# Mutating a minibinder against FliL

The target was the flagellar basal body-associated protein FliL from Sphingomonadaceae.

Target sequence: MIVITAAAALSSLAGGGMAAVGSPAPSGDSASFLNVSDITTPIFSPSGIDGSLSVSVAIQARDASMINDLREKMPELRAALLTTTLEFSRLYASGFQPVDAERLDEQLTAALQRVHPGAERALILKLSADPA

Starting binder sequence: SSELAERFVEIVEEIRDGVVSGKASIEELKEMLEELKRLKRQIEREGAPNFKASFPYNPKTGLFNIYYRYEGKNQSFLVPLD

A model of the two together, with the target as the first chain:
Amino acid sequence: MIVITAAAALSSLAGGGMAAVGSPAPSGDSASFLNVSDITTPIFSPSGIDGSLSVSVAIQARDASMINDLREKMPELRAALLTTTLEFSRLYASGFQPVDAERLDEQLTAALQRVHPGAERALILKLSADPA
Amino acid sequence: SSELAERFVEIVEEIRDGVVSGKASIEELKEMLEELKRLKRQIEREGAPNFKASFPYNPKTGLFNIYYRYEGKNQSFLVPLD
Repeated sequence: MIVITAAAALSSLAGGGMAAVGSPAPSGDSASFLNVSDITTPIFSPSGIDGSLSVSVAIQARDASMINDLREKMPELRAALLTTTLEFSRLYASGFQPVDAERLDEQLTAALQRVHPGAERALILKLSADPA
Repeated sequence: SSELAERFVEIVEEIRDGVVSGKASIEELKEMLEELKRLKRQIEREGAPNFKASFPYNPKTGLFNIYYRYEGKNQSFLVPLD
């Protein structure tokens, strides 16, 4: 029979100082993300509006040192994402077919990088094409 | 019943939360993706014409596309798992 208790872990904590909380993973993680407010655009057709395209995107920074710079540029980054999503919706989207998420992701990533080279890529967290 | 499809969506949400929060390890995310694949096969065996899913991988970006159609909506979530 093997009995595992927490007593050994608690013993090592009793000698620790409370004034300095060390993080084993500092904020320098290369997978750092910035959240962007959701984007919703109409889906157009020759007869009008066929539905809506909703996109939730995170911006992946090349490394954590870029995060503050990217955050300060968020208005420009968001405008680029919005413009790109609208053009994609106009040219390629349908409320009745699967959305070409890979194409949109490539276009969003290129748009971010034109604004700031510290943006590694757009990460599409949710993409939904809803018919009208 | 749509119970399996609801479970599928719940796992997609768990993967998304794990990516956004940074709290899920890559190995945990891979395990959840494998569970999605098992659920897809289960749903297909039960005959669910109103549900579709696929998980194409793009090696140029390193992203899996978790694609599914559920409740008349086509949805995608691109996730890094390498």

All structures and binding outcomes here were computed, with no experimental measurement behind them.

1. The first variant gave the binder isoleucine in place of Val19, aspartate in place of Phe77 and serine in place of Pro80. On the binder's third strand, Phe77 had rested on target Leu125 and Pro80 on target Leu123, which Val19 grazed. With these mutations, recognition of the target was predicted to deteriorate sharply, and the starting design remained the parent sequence. No reliable pose emerged. A charge beside a leucine may have been costly, though the three effects could not be separated.

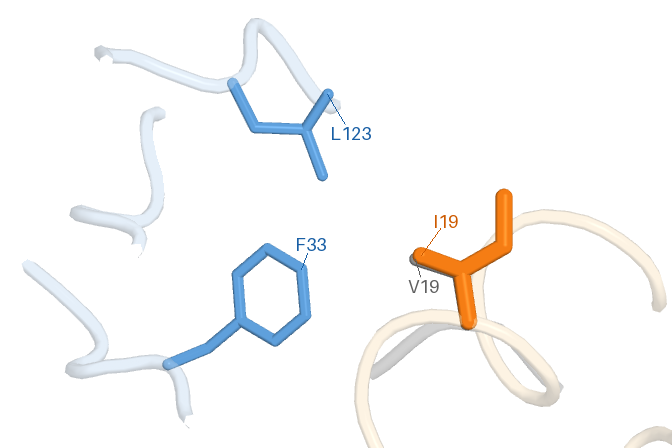
Isoleucine (orange) in place of Val19 (gray) near target Phe33 and Leu123 (blue), with the variant laid onto the earlier pose. Here and below, any dashes link polar atoms that lie close in one sampled model; only those that persist from model to model count as bonds in the text.

2. Next came threonine in place of Ser21, tryptophan in place of Asn74 and alanine in place of Ser76. Ser21 had no regular partner, Asn74 lay against target Gln97 and Pro98, and Ser76 against target Leu127. The variant showed greatly improved predicted binding and became the parent sequence. Trp74 gave up a hydrogen bond to the target Gln97 backbone, but its broad ring plausibly covered that loop better. Positions 74 and 76 kept their backbone pairing with target Ala129 and Leu127, while binder Asn58 and Tyr67 gained hydrogen bonds to target Glu102 and Ala101, respectively.

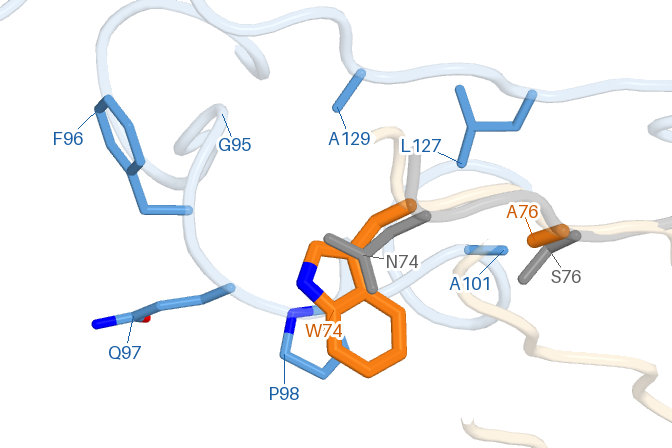
Tryptophan in place of Asn74 and alanine in place of Ser76, with target Phe96, Gln97, Pro98, Leu127 and Ala129.

3. The binder received arginine in place of both Lys73 and Gln75, and threonine in place of Pro80. Lys73 had formed a salt bridge with target Asp130, while Gln75 and Pro80 touched target Ser128 and Leu123. This variant was modelled as a far weaker binder than the parent sequence and was dropped. It could not be placed with confidence, leaving no contacts to explain the loss.

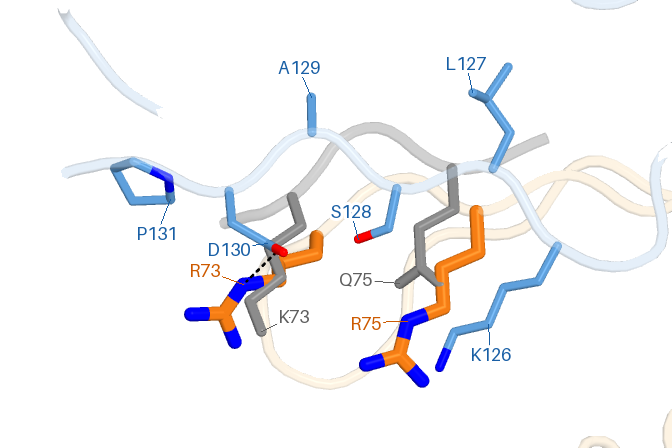
Arginine in place of Lys73 and Gln75, along target Lys126 to Pro131.

4. This variant carried valine in place of Ile26, threonine in place of Tyr67 and serine in place of Ala76. Ile26 had made no lasting contact, Tyr67 had hydrogen-bonded to the backbone of target Ala101 and Glu102, and Ala76 had paired with target Leu127. The computed verdict was inconsequential, so the parent sequence stayed. Thr67 only brushed target Pro98, and Ser76 kept the pairing. That serine could return at little apparent cost hinted that Trp74 had mattered more to the earlier gain.

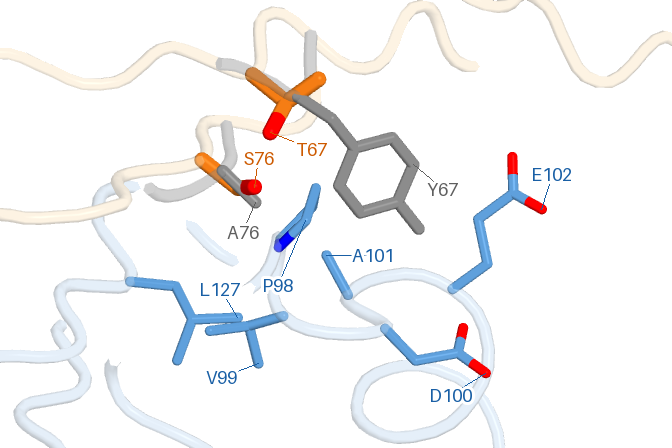
Serine in place of Ala76 and threonine in place of Tyr67, with target Pro98, Ala101, Glu102 and Leu127.

5. The mutations were phenylalanine in place of Leu63, arginine in place of Lys73 and methionine in place of Leu78. Leu63 had skimmed target Asp105, Arg121 and Leu123, Lys73 had bridged to target Asp130, and Leu78 had nestled among target Ala101, Asp105 and Ile124. Predicted binding went down steeply, and the variant was discarded. Phe63 leaned on target Arg121 and Leu123 and Arg73 kept the bridge, but Met78 lost target Ala101, and binder Tyr67 lost its hydrogen bonds. Flexible methionine may have filled leucine's niche poorly.

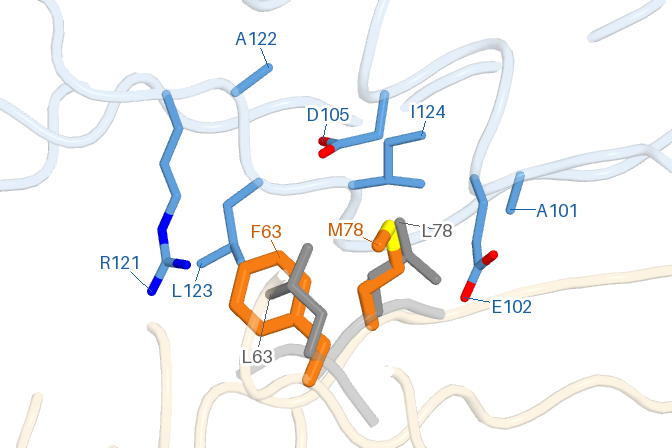
Methionine in place of Leu78 and phenylalanine in place of Leu63, with target Ala101, Asp105, Arg121, Leu123 and Ile124.

6. The binder took isoleucine in place of Thr61, glutamine in place of Leu63 and alanine in place of Leu78. Thr61 had made a backbone hydrogen bond to target Arg121, Leu63 had lightly touched the same residue, and Leu78 had sat between the target's helix and strand. Together, the mutations were a major setback for predicted binding and were not kept. No trustworthy pose was found, but alanine was probably too small to stand in for Leu78.

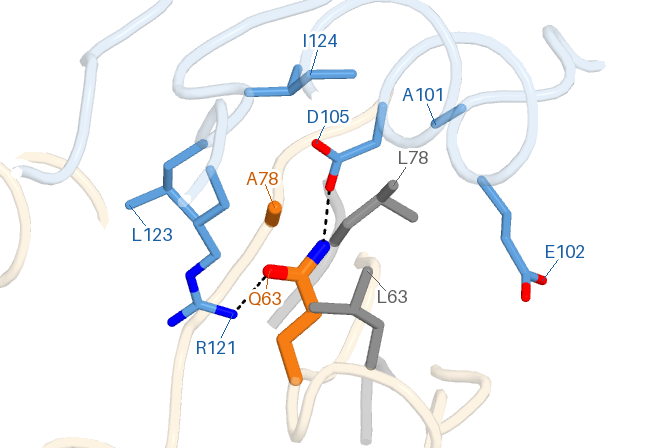
Alanine in place of Leu78 and glutamine in place of Leu63, with target Ala101, Asp105, Arg121 and Ile124.

7. Near the binder's C-terminus came phenylalanine in place of Pro80 and glutamate in place of Asp82. Pro80 had lain on target Leu123, and Asp82 had formed a salt bridge with target Arg121. Recognition was predicted to deteriorate badly, so the parent sequence stood. The model settled on no dependable pose. Since glutamate preserved the charge, suspicion fell more on exchanging compact, rigid proline for a bulky aromatic residue.

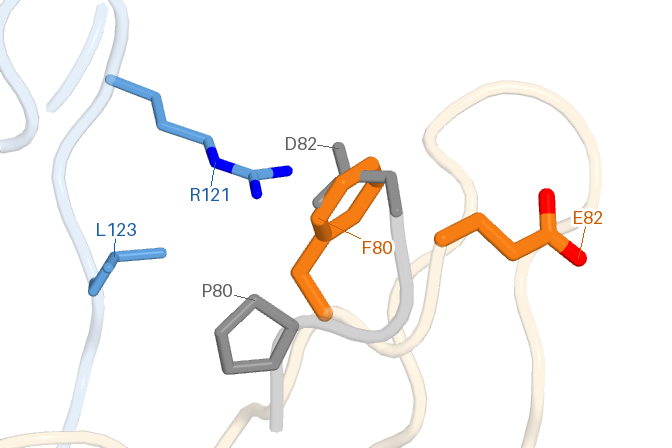
Phenylalanine in place of Pro80 and glutamate in place of Asp82, overlaid on the earlier pose beside target Arg121 and Leu123.

8. The binder's second strand received threonine in place of Tyr67 and tyrosine in place of Arg69. Tyr67 had bonded to the backbone of target Ala101 and Glu102, whereas Arg69 had no consistent contact. The variant showed improved predicted binding and became the parent sequence. The pose shifted, with Thr67 just reaching target Pro98 and Val99 and Tyr69 finding no stable partner. These contacts did not explain the gain, and Thr67 had already appeared in a neutral variant.

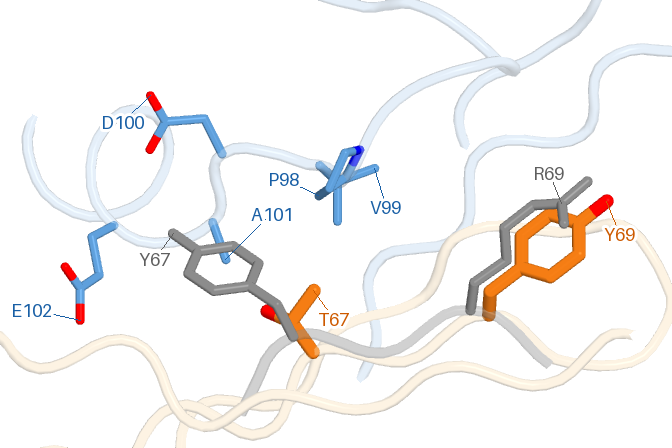
Threonine in place of Tyr67 and tyrosine in place of Arg69, with target Pro98 to Glu102.

9. This variant had phenylalanine in place of Glu13, tyrosine in place of Gly22 and phenylalanine in place of Asn65. Only Asn65 had engaged the target, through a hydrogen bond to its Glu102. The result was a much weaker predicted binder, and it was set aside. Its pose was uncertain, but a nonpolar ring at position 65 would likely have been a poor neighbour for a carboxylate.

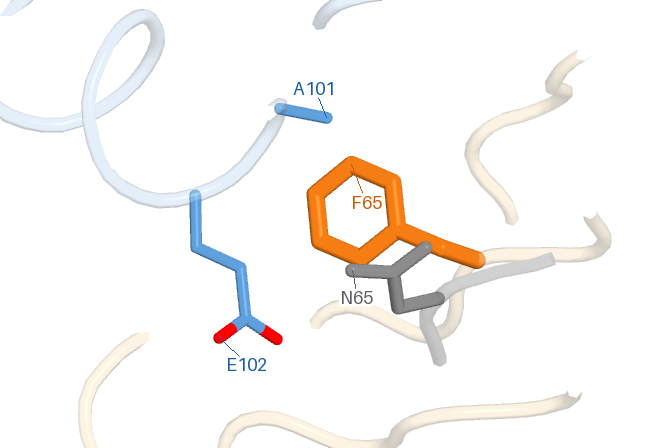
Phenylalanine in place of Asn65, overlaid on the earlier pose beside target Ala101 and Glu102.

10. The mutations were glutamine in place of Glu13, arginine in place of Lys73 and leucine in place of Phe77. Glu13 had lacked a partner, Lys73 had paired with target Asp130, and Phe77 had covered target Leu125. The computed verdict was detrimental, and the parent sequence was retained. Arg73 and Leu77 kept those contacts, but binder Trp74 lost target Phe96, and binder Asn65 lost its bond to target Glu102. The cost may therefore have been indirect.

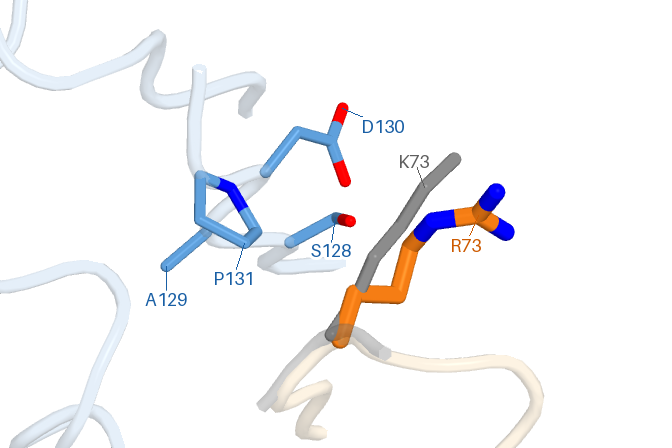
Arginine in place of Lys73, with target Ser128 to Pro131.

11. The binder was given asparagine in place of Glu14, which had no regular contact, and isoleucine in place of Leu78, which had touched target Ala101, Glu102, Asp105 and Ile124. Predicted binding fell a long way, and neither mutation was kept. The pose moved, Ile78 no longer reached target Glu102, and binder Asn65 lost its bond there. Alongside the methionine and alanine variants, this suggested that the niche needed leucine's shape as well as its hydrophobicity.

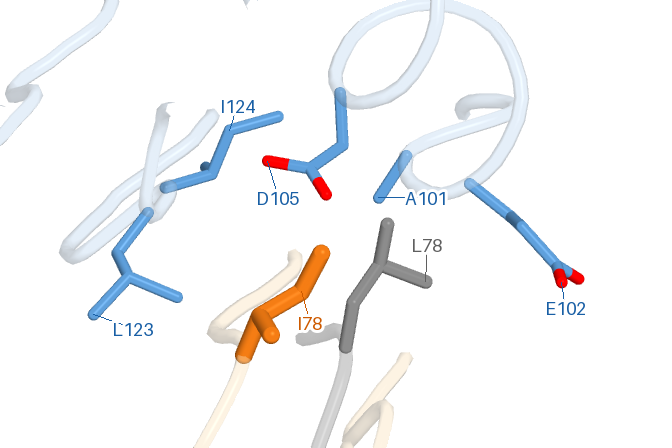
Isoleucine in place of Leu78, with target Ala101, Glu102, Asp105 and Ile124.

12. Next came lysine in place of Glu10 and serine in place of Gly22, two binder positions without sustained target contact. The pair was a setback for predicted binding and was left behind. Neither new residue engaged the target. Binder Asn65 lost its bond to target Glu102 while binder Val20 and Thr61 gained contacts, so the interface offered no clear explanation.

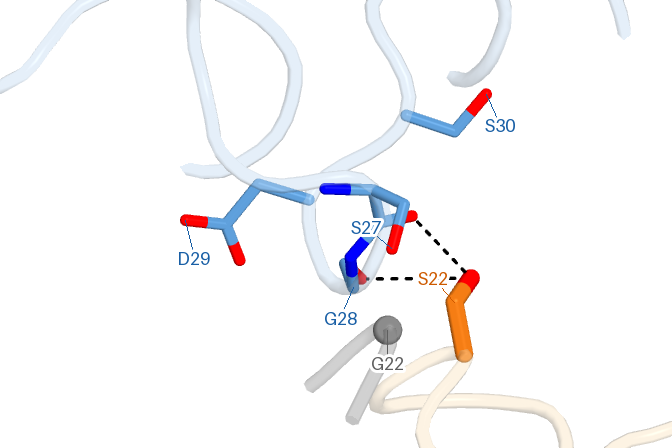
Serine in place of Gly22, with target Ser27 to Ser30.

13. This variant put alanine in place of Val20 and methionine in place of Phe77. Both old residues had met target Leu125, Val20 only faintly. Recognition was predicted to continue essentially unaltered, and the parent sequence stayed. In a shifted pose, Met77 lay on target Leu125, joined by binder Arg16 and Val19, so methionine seemed an adequate hydrophobic substitute. Binder Asn65 again lost its hydrogen bond, suggesting that this bond was dispensable.

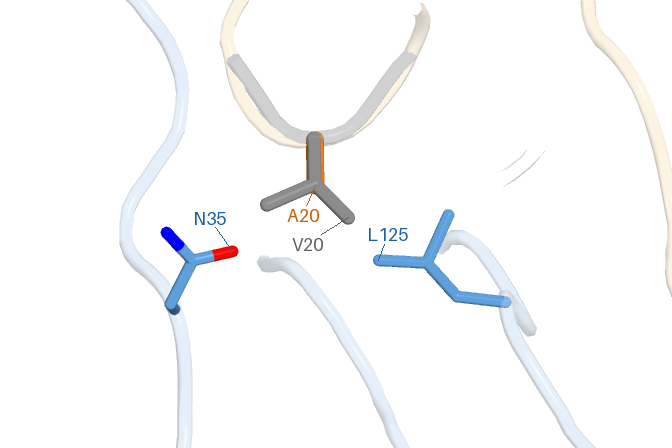
Alanine in place of Val20 near target Asn35 and Leu125, with the old binder laid onto the new pose.

14. The binder took tyrosine in place of Lys23, serine in place of Gln75 and leucine in place of Pro80. Lys23 had no settled partner, Gln75 had rested on target Ser128, and Pro80 had grazed target Arg121 and Leu123. The variant showed greatly reduced predicted binding and was dropped. Ser75 gained a hydrogen bond to target Ser128, but the pose shifted and binder Asn58 and Asn65 lost theirs to target Glu102. Losing proline's backbone constraint may have contributed.

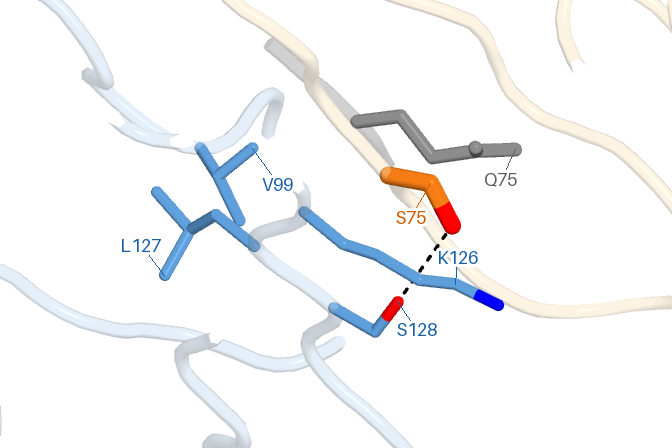
Serine in place of Gln75, with target Val99, Lys126, Leu127 and Ser128.

15. The mutations were glutamate in place of Arg38, arginine in place of Pro56 and methionine in place of Phe77. Arg38 had made no lasting contact, Pro56 had just reached target Glu102, and Phe77 had lain on target Leu125. The variant was a stronger predicted binder and became the parent sequence. Arg56 formed a salt bridge with target Glu102, which lost its hydrogen bonds to binder Asn58 and Asn65. Binder Met77, Arg16 and Val20 gathered on target Leu125. The bridge was the likeliest source of the gain, since Met77 had also appeared in a neutral variant.

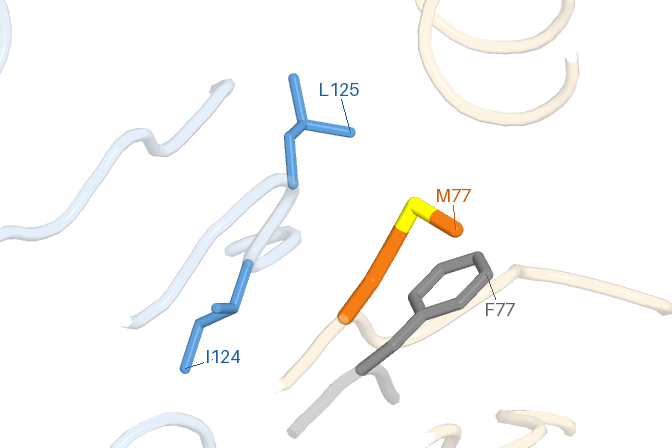
Methionine in place of Phe77, with target Ile124 and Leu125.

16. This variant carried alanine in place of Val19, aspartate in place of Asn58 and lysine in place of Asn65. Val19 had brushed target Phe33 and Leu125, and both asparagines had touched target Glu102, Asn58 only lightly. Predicted binding went down, and the parent sequence stood. Lys65 made a salt bridge with target Glu102, but Asp58 brought a negative charge close to it, and Ala19 fell out of contact. Repulsion and lost packing may have outweighed the new bridge.

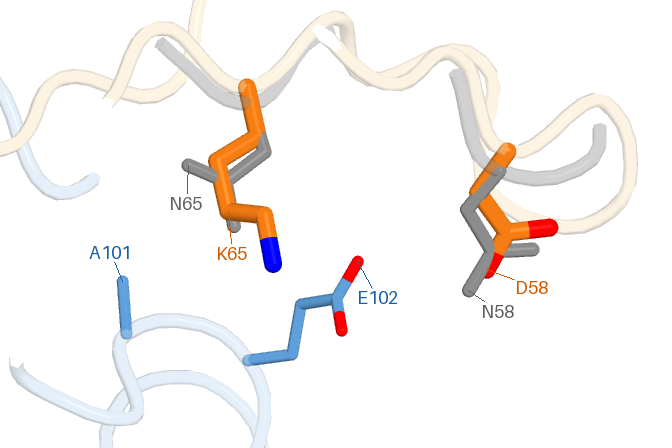
Lysine in place of Asn65 and aspartate in place of Asn58, with target Ala101 and Glu102.

The best design was variant 15, which had a confidently modelled interface and was predicted to bind far better than the start. It carried Thr21, Trp74 and Ala76 from variant 2, Thr67 and Tyr69 from variant 8, and its own Glu38, Arg56 and Met77.

Final binder sequence: SSELAERFVEIVEEIRDGVVTGKASIEELKEMLEELKELKRQIEREGAPNFKASFRYNPKTGLFNITYYYEGKWQAMLVPLD

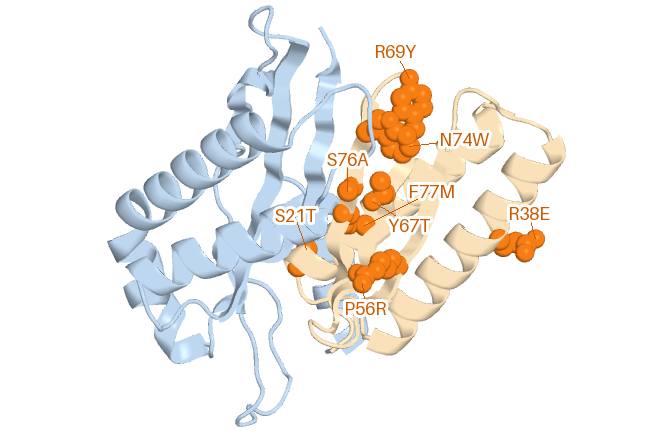
The final complex, with the target pale blue, the binder pale orange and side chains that differ from the start as orange spheres.

The predictions favored a binder strand whose positions 74, 76 and 78 paired backbone to backbone with target Ala129, Leu127 and Ile124. Along it, they favored tryptophan at 74 against target Phe96 to Pro98, a small residue at 76, phenylalanine or methionine at 77 over target Leu125, leucine at 78 and proline at 80. Binder Arg16 and Val20 added cover for target Leu125. Around this core lay complementary charges, with binder Arg56, Lys73 and Asp82 meeting target Glu102, Asp130 and Arg121, respectively.

The predictions argued against replacing binder Leu78 or Pro80, since every such variant fared far worse, and against putting an acidic side chain beside target Glu102 or Leu125. Arginine at binder position 73 also appeared only in losing variants. Because mutations always came in groups, each of these preferences remained an inference.